# Designing a minibinder for NfuA

The target is the Fe/S biogenesis protein NfuA: MWGTPSGENPKNKFAKDNERNKKMFIETESTPNPNTLKFLPGLEVMGPTGETADFVNAEEATSSALATAFFSVNGVKSVFFGRDFVSITKDDEVDWADLKPVVLSVLVDHFVSGQPIMNQQAANVQEEGIAPEDEAIVEQIKELLDTRVRPAVAADGGDIVFRGYSQGVVKLMMQGACSGCPSSRATLKHGVENMLKHYVPEIVAVEQVDL

The starting binder: SIKEKVEEEFERVREEIIERGADAMIYALKLRFKAFIAFDEDDEEELEELLKELKELKEKVENQ

Predicted starting complex, target first:
Amino acid sequence: MWGTPSGENPKNKFAKDNERNKKMFIETESTPNPNTLKFLPGLEVMGPTGETADFVNAEEATSSALATAFFSVNGVKSVFFGRDFVSITKDDEVDWADLKPVVLSVLVDHFVSGQPIMNQQAANVQEEGIAPEDEAIVEQIKELLDTRVRPAVAADGGDIVFRGYSQGVVKLMMQGACSGCPSSRATLKHGVENMLKHYVPEIVAVEQVDL
Amino acid sequence: SIKEKVEEEFERVREEIIERGADAMIYALKLRFKAFIAFDEDDEEELEELLKELKELKEKVENQ
């Protein structure tokens, strides 16, 4: 008989002094995409190493129990894990008033369970093979992306991922909130390109890839 | 300092980004990348120009 008839004590009530609510308070933030909300659990998600994860369908979510749980919710179109936040993109026809409480419930259940965010550290991309003579340049490019570009893009709910380098051409993939319209992608591409060229003169161009 | 003024203006513009959508976000990111270079080089002329561009961001975005 596990049911406890009187398991309640002063600290186990729903009152304002309920420490349980304060520990699991999840803030939400608007993004420039009205179909996307940022959820801030007040805890690390992917953590400070700079890794992020982007799931655009349920088949990709198998590497994460949390992402799988989100895709079981009707109206979730895509899921993005940043350092200390989760971005959920909903279908156009679903209202946040209906979806937000369910997303919050999934988040609370996950963090209470103590399960890992990712089942294993999947490389979320297949990088092109890097020629041995380019390894130093690629390391330099990745350091610039990780220290300058990705933190700024993450503040707005997105990411830019390195996909390859050959003959002065850097291949990048844009993810999350900033992966949208072509004119915005071109502007972002040129901004990153100009910055990379400043620090790494060997770079000729940046190319967007969509994989 | 001019670096502090630029950082404060980026913070002020952040609320405008939410209101203006993806185009404002991307334009502000472009300015942030230029700022990284100007900060590293202590390029006060470029920092003053960036500050001016950030203050004008509302108007540029509204006219799109």

None of these binders has been made or tested, and their structures and binding effects are all predictions.

## The binder's second helix

Q: Binder Phe36 rests against target Arg148, and its backbone hydrogen-bonds to target Tyr199. Does leucine in place of Phe36 improve or worsen binding?

A: It worsens predicted binding, so the starting design stays. No reliable bound position emerges. Leucine may cover the arginine less well than a flat ring does.

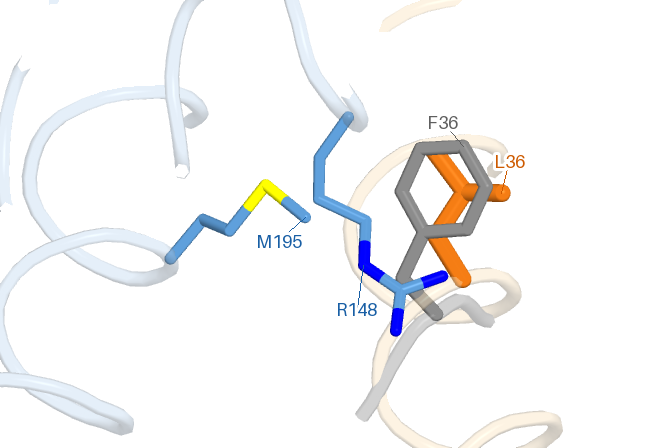
Leucine (orange) in place of binder Phe36 (gray), with target Arg148 and Met195 in blue. The close-ups each come from a single predicted structure, whose polar contacts are dashed; the discussion ignores those that don't recur across predictions.

Q: Binder Phe33 sits among target Val149, Leu188, Gly191, Val192 and Met195, while binder Ile37 touches target Met195, His198 and Tyr199. Do methionine in place of Phe33 and tyrosine in place of Ile37 compromise recognition?

A: Yes, predicted recognition suffers badly. The binder cannot be placed with confidence. Flexible methionine may fill the hydrophobic pocket poorly, or tyrosine may crowd its site, but this trial cannot separate the two.

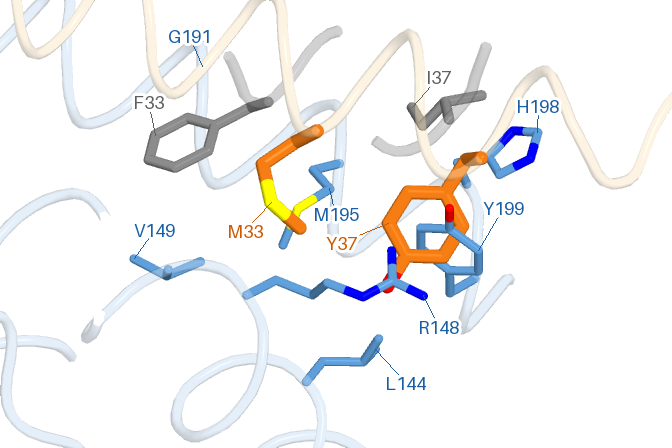
Methionine in place of Phe33 and tyrosine in place of Ile37, overlaid on the earlier pose, with target Val149, Met195, His198 and Tyr199.

Q: Binder Ile18, in the loop, touches target Thr31, and binder Leu29 meets target Ala152 and Leu188. Do methionine in place of Ile18 and phenylalanine in place of Leu29 make a weaker binder?

A: Yes, it is predicted to be weaker, with an uncertain bound position. The ring may be too bulky for this spot, though either replacement could be responsible.

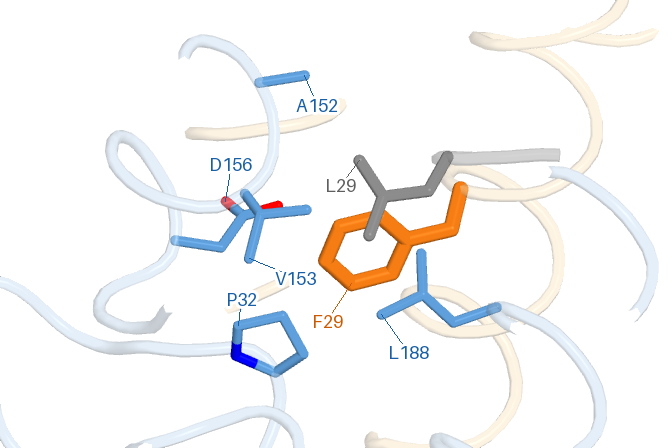
Phenylalanine in place of Leu29, with target Ala152, Val153 and Leu188.

Q: Binder Ile37 lies against target Met195, His198 and Tyr199. Does alanine in place of Ile37 help or hurt binding?

A: It hurts predicted binding and leaves the docking unresolved. A lone methyl group probably offers these large side chains too little surface.

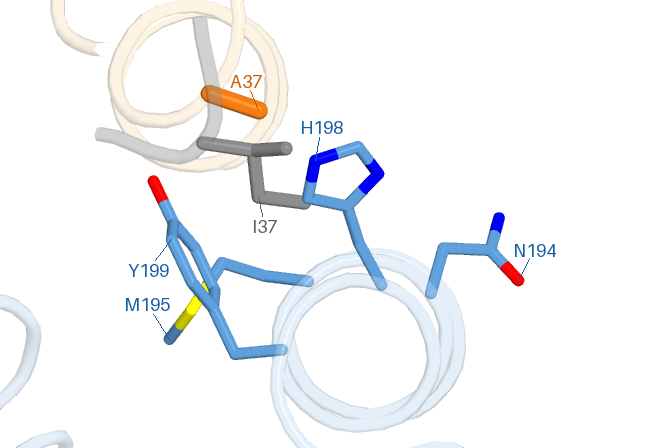
Alanine in place of Ile37, with target Met195, His198 and Tyr199.

Q: Binder Ala22 only grazes target Pro32 and Ser184, as binder Lys30 does target Thr187 and Gly191. Do proline in place of Ala22 and tyrosine in place of Lys30 compromise recognition?

A: No, predicted recognition improves, and both replacements are carried forward. Binder Pro22 settles against target Pro32, binder Tyr30 covers target Thr187 and Gly191, and binder Arg14 gains packing against target Ala155. Glycine leaves room on a helix surface that may suit a ring, and proline may steady the start of the binder's helix. Their separate contributions are unknown.

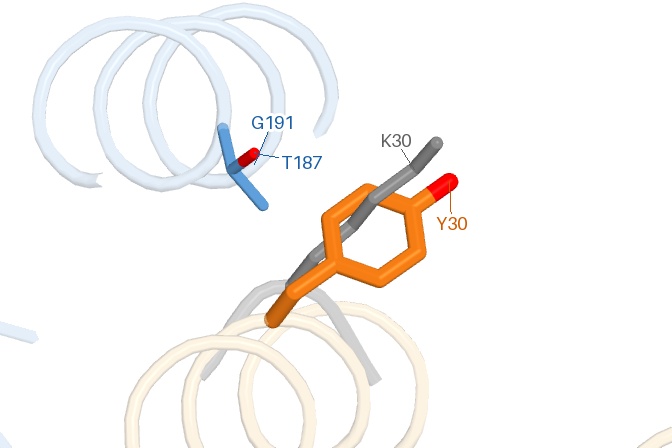
Tyrosine in place of Lys30, with target Thr187 and Gly191.

Q: In the best design so far, Phe33 fills its hydrophobic pocket and Phe36 leans on target Arg148 and Met195. Do valine in place of Phe33 and tyrosine in place of Phe36 weaken the binder?

A: Yes, it is predicted to be much weaker, and no dependable arrangement is found. Valine may be too short for the pocket, although tyrosine's added hydroxyl could also matter.

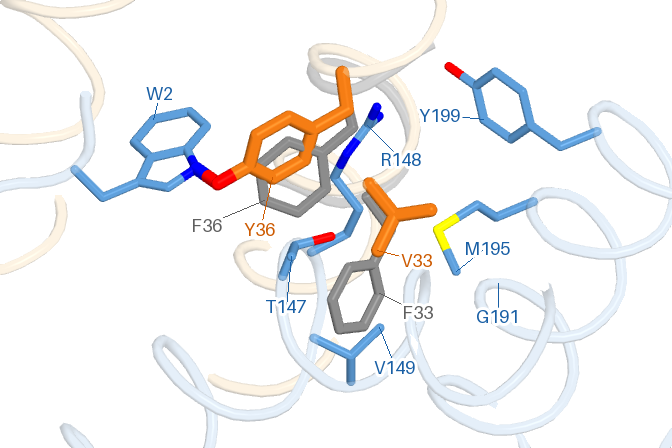
Valine in place of Phe33 and tyrosine in place of Phe36, with target Arg148, Val149 and Met195.

Q: Binder Ile26 touches target Ser184 and Thr187, and binder Ile37 still meets target Met195, His198 and Tyr199. Do threonine in place of Ile26 and proline in place of Ile37 improve or worsen binding?

A: They improve predicted binding, and both join the best design so far. Thr26 contacts target Ser184 and Leu188, while Pro37 keeps target His198 and Tyr199. Farther away, binder Ile17 reaches target Pro32, and binder Glu19 gains a backbone hydrogen bond with target Thr31 and contact with target Pro34. Binder Arg14 loses its packing against target Ala155. Proline often bends a helix, so the pair may shift the binder in a way that seats its loop better.

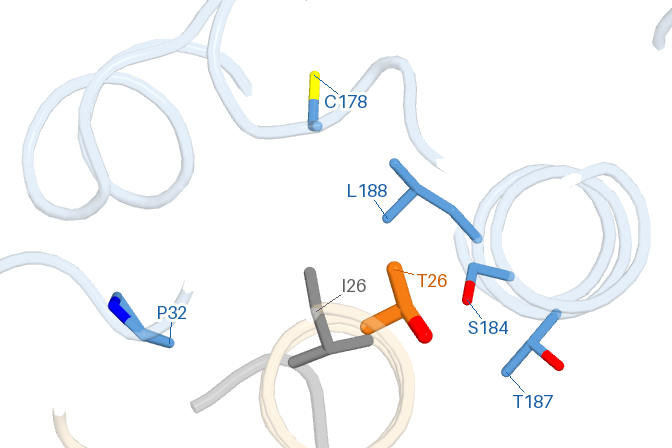
Threonine in place of Ile26, with target Ser184, Thr187 and Leu188.

## The hydrophobic pocket and its rim

Q: Binder Tyr30 now covers target Thr187, His190 and Gly191, beside the pocket holding binder Phe33. Do phenylalanine in place of Tyr30 and tyrosine in place of Phe33 compromise recognition?

A: Yes, the predicted loss is large, and the binder's placement becomes unclear. The pair effectively moves a hydroxyl from rim to pocket. Burying it among nonpolar groups may be costly, though its removal from position 30 could also contribute.

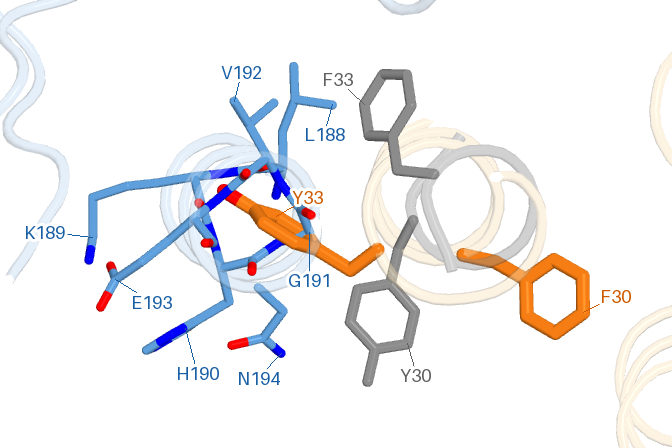
Phenylalanine in place of Tyr30 and tyrosine in place of Phe33, overlaid on the earlier pose, with target Leu188, His190, Gly191 and Val192.

Q: Binder Phe33 spans target Val149, Leu188, Gly191, Val192 and Met195. Does isoleucine in place of Phe33, on its own, make a weaker binder?

A: Yes, far weaker in the prediction. Ile33 no longer reaches target Leu188 or Gly191. Binder Ile17 leaves target Pro32, and the loop loses backbone hydrogen bonds to target Thr31 and Pro32. Hydrophobicity alone seems insufficient: a side chain that branches next to the backbone may fit poorly enough to disturb distant contacts.

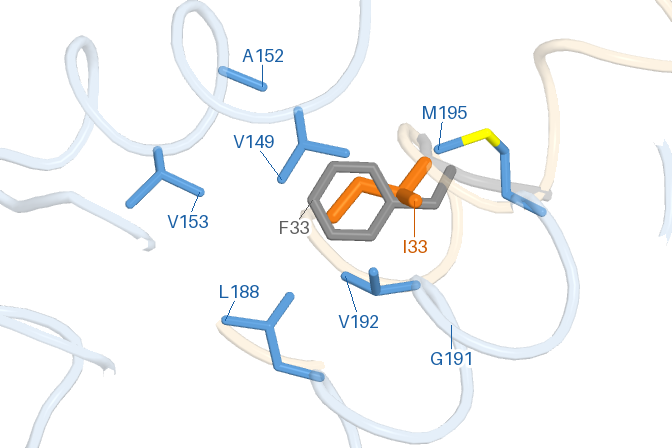
Isoleucine in place of Phe33, with target Val149, Leu188, Gly191, Val192 and Met195.

Q: Binder Asp23 hydrogen-bonds to target Ser184, and binder Leu29 touches target Ala152, Val153 and Leu188. Do tyrosine in place of Asp23 and methionine in place of Leu29 improve or worsen binding?

A: They worsen computed binding. Met29 keeps leucine's partners and adds target Asp156, but Tyr23 finds no lasting contact, and binder Ile17 and Glu19 lose contacts with target Thr31, Pro32 and Pro34. These losses, including the serine hydrogen bond, probably outweigh methionine's extra reach.

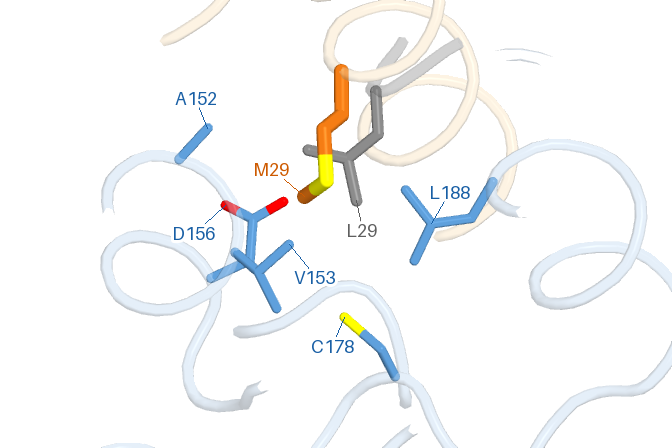
Methionine in place of Leu29, with target Ala152, Val153, Asp156 and Leu188.

## The binder's loop and the adjoining helix

Q: Binder Glu19 hydrogen-bonds to target Ser30, touches target Pro34 and pairs backbones with target Thr31. Binder Pro37 meets target His198 and Tyr199. Do lysine in place of Glu19 and glycine in place of Pro37 compromise recognition?

A: Yes, predicted recognition falls sharply, with no trustworthy bound structure. Lysine reverses a charge, while glycine removes packing surface and loosens the backbone. Either could unsettle the interface.

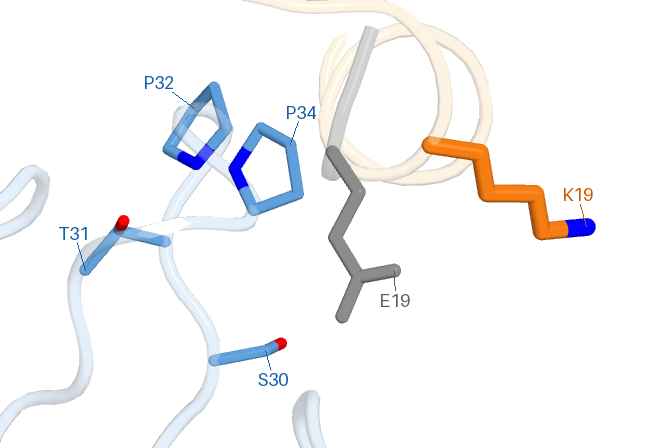
Lysine in place of Glu19, with target Ser30, Thr31, Pro32 and Pro34.

Q: Binder Glu19 holds target Ser30, Thr31 and Pro34, while binder Pro22 now only brushes target Ser184. Do tryptophan in place of Glu19 and serine in place of Pro22 weaken the binder?

A: Yes, it is expected to be much weaker. Trp19 has no stable partner, and Ser22 just skims target Pro32 and Asn33. Hydrogen bonds from binder Gly21 to target Pro32 and from binder Asp23 to target Ser184 disappear. Added bulk, lost rigidity or both may displace the loop.

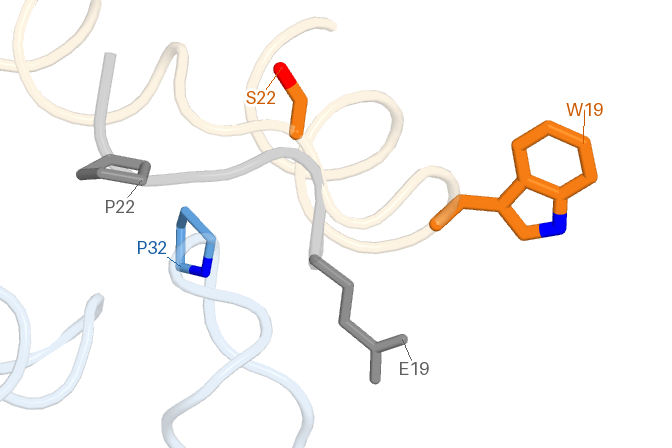
Tryptophan in place of Glu19 and serine in place of Pro22, with target Pro32 and the old binder overlaid on the new pose.

Q: Binder Tyr30 lies across target Thr187, His190 and Gly191. Does arginine in place of Tyr30 help or hurt binding?

A: It hurts modelled binding. Arg30 retains only target Thr187, and binder Ile17 and Glu19 lose contacts with the target's loop. A flexible, charged chain seems to cover this surface less well than a ring, as the original lysine also suggests.

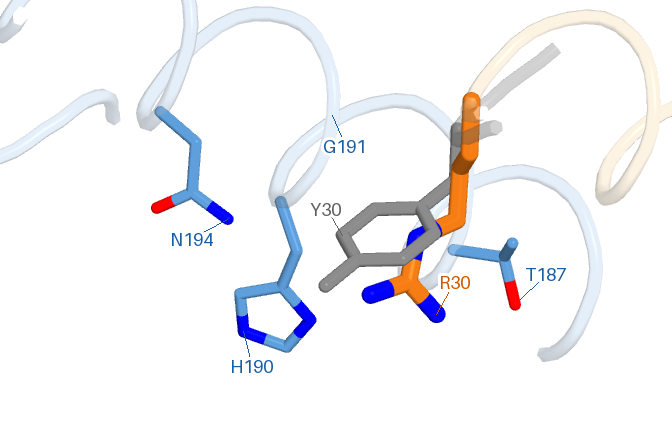
Arginine in place of Tyr30, with target Thr187, His190 and Gly191.

Q: Binder Thr26 touches target Ser184 and Leu188, and binder Phe33 occupies the hydrophobic pocket. Do proline in place of Thr26 and leucine in place of Phe33 compromise recognition?

A: No, predicted recognition is about the same, and the best design so far stays. Pro26 meets target Ser184 and Thr187, while Leu33 keeps target Val149, Gly191 and Val192. The loop loses backbone hydrogen bonds, but binder Ile18 gains target Pro32, and binder Pro22 takes over from Glu19 against target Pro34. Leucine branches farther out than isoleucine and may fit better, or Pro26 may compensate.

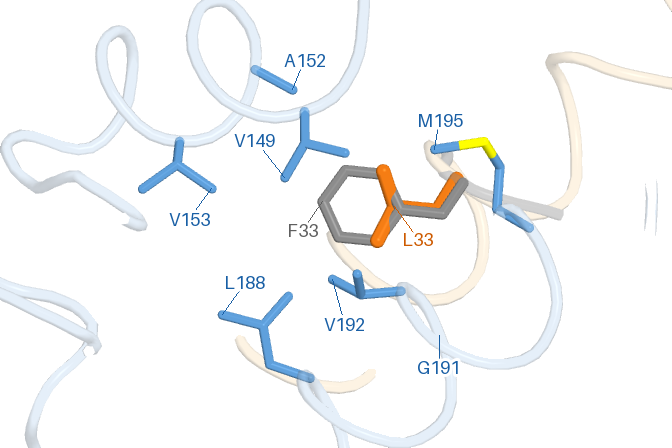
Leucine in place of Phe33, with target Val149, Leu188, Gly191, Val192 and Met195.

Q: Binder Glu19 engages target Ser30, Thr31 and Pro34. Does lysine in place of Glu19, this time alone, make a weaker binder?

A: Yes, predicted binding is far weaker. Lys19 makes no persistent contact, and binder Gly21 and Asp23 lose their hydrogen bonds to the target. New packing by binder Ile18 and Pro22 against target Pro32 and Pro34 does not make up the difference. A long, positive side chain may disrupt the way the two loops meet.

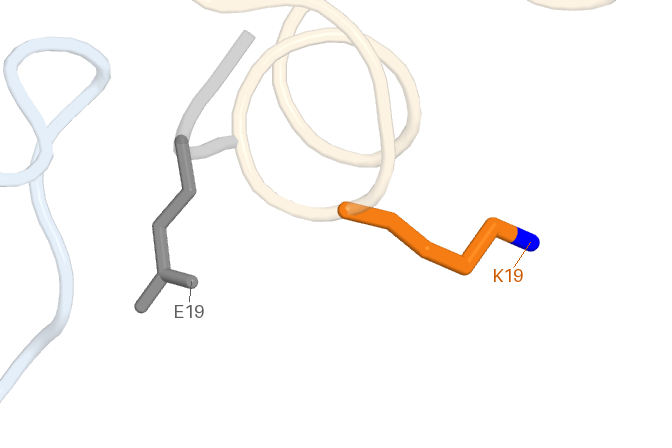
Lysine in place of Glu19, with the old binder overlaid on the new pose and no target residue near enough to draw.

Q: Binder Glu19 lies along the target's loop, while binder Phe36 contacts target Arg148, Met195 and Tyr199. Do aspartate in place of Glu19 and arginine in place of Phe36 improve or worsen binding?

A: They greatly worsen predicted binding, leaving no clear docking position. Arg36 may be repelled by target Arg148, but the shorter acid at position 19 could share the blame.

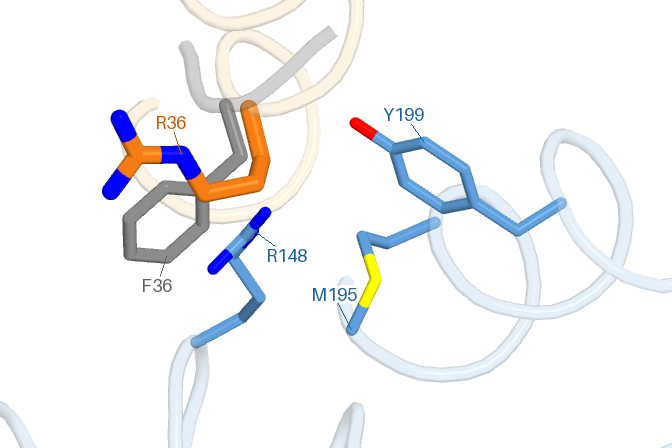
Arginine in place of Phe36, with target Arg148, Met195 and Tyr199.

Q: Binder Glu19 has hydrogen bonds to target Ser30 and Thr31 and rests against target Pro34. Does asparagine in place of Glu19 compromise recognition?

A: No, predicted recognition improves, and the replacement is kept. Asn19 preserves the backbone bond with target Thr31 and the contact with target Pro34, but gives up target Ser30. The contacts do not explain the gain. Asparagine readily adopts turn conformations and may favor a suitable loop shape.

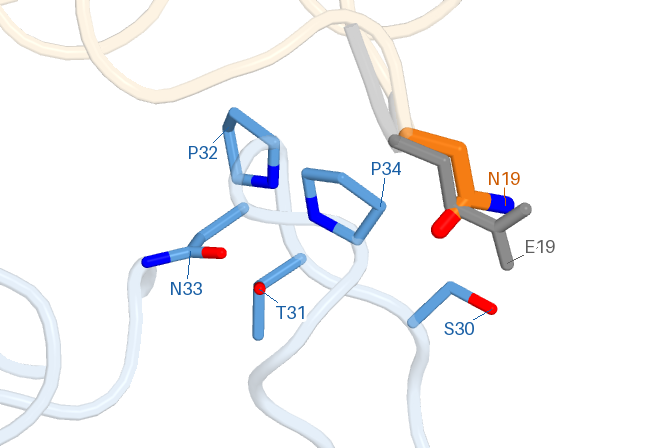
Asparagine in place of Glu19, with target Ser30, Thr31 and Pro34.

## The whole interface

The best design overall: SIKEKVEEEFERVREEIINRGPDAMTYALYLRFKAFPAFDEDDEEELEELLKELKELKEKVENQ

It carries Asn19, Pro22, Thr26, Tyr30 and Pro37. Its predicted binding is far better than the starting design's, and its interface is modelled with confidence.

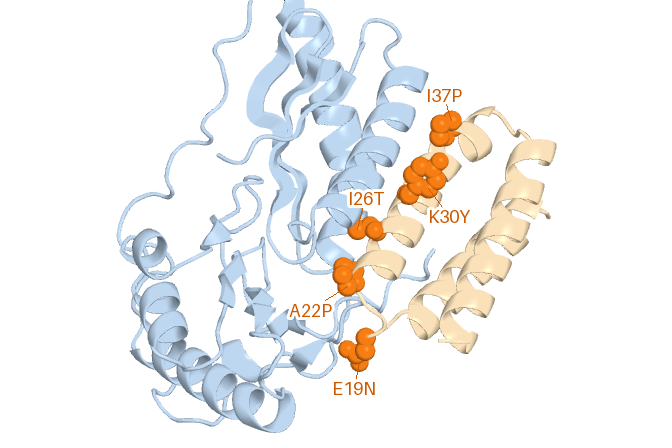
The final complex, with the target pale blue, the binder pale orange and the side chains that differ from the start as orange spheres.

Against NfuA's helices, the predictions favor a largely hydrophobic binder face: Phe33 in the pocket around target Val149 and Val192, Phe36 against target Arg148, Tyr30 over target Thr187 and Gly191, and Leu29 beside target Ala152. Pro22, Thr26 and Pro37 are favored too, though each is supported only as part of a pair.

Polar contacts border this face. Binder Arg14 and Asp40 form salt bridges with target Asp156 and Arg148, respectively, and binder Asp23 and Glu41 hydrogen-bond to target Ser184 and His198, although no trial isolates their value. In the binder's loop, the predictions favor small, neutral Asn19 and backbone pairing with target Thr31 and Pro32.

The clearest choices to avoid, each predicted to weaken binding by itself, are lysine at binder position 19, arginine at 30, isoleucine at 33, leucine at 36 and alanine at 37. Overall, the predictions favor well-fitted rings on the binder's helix, positioned so that the two loops can also meet.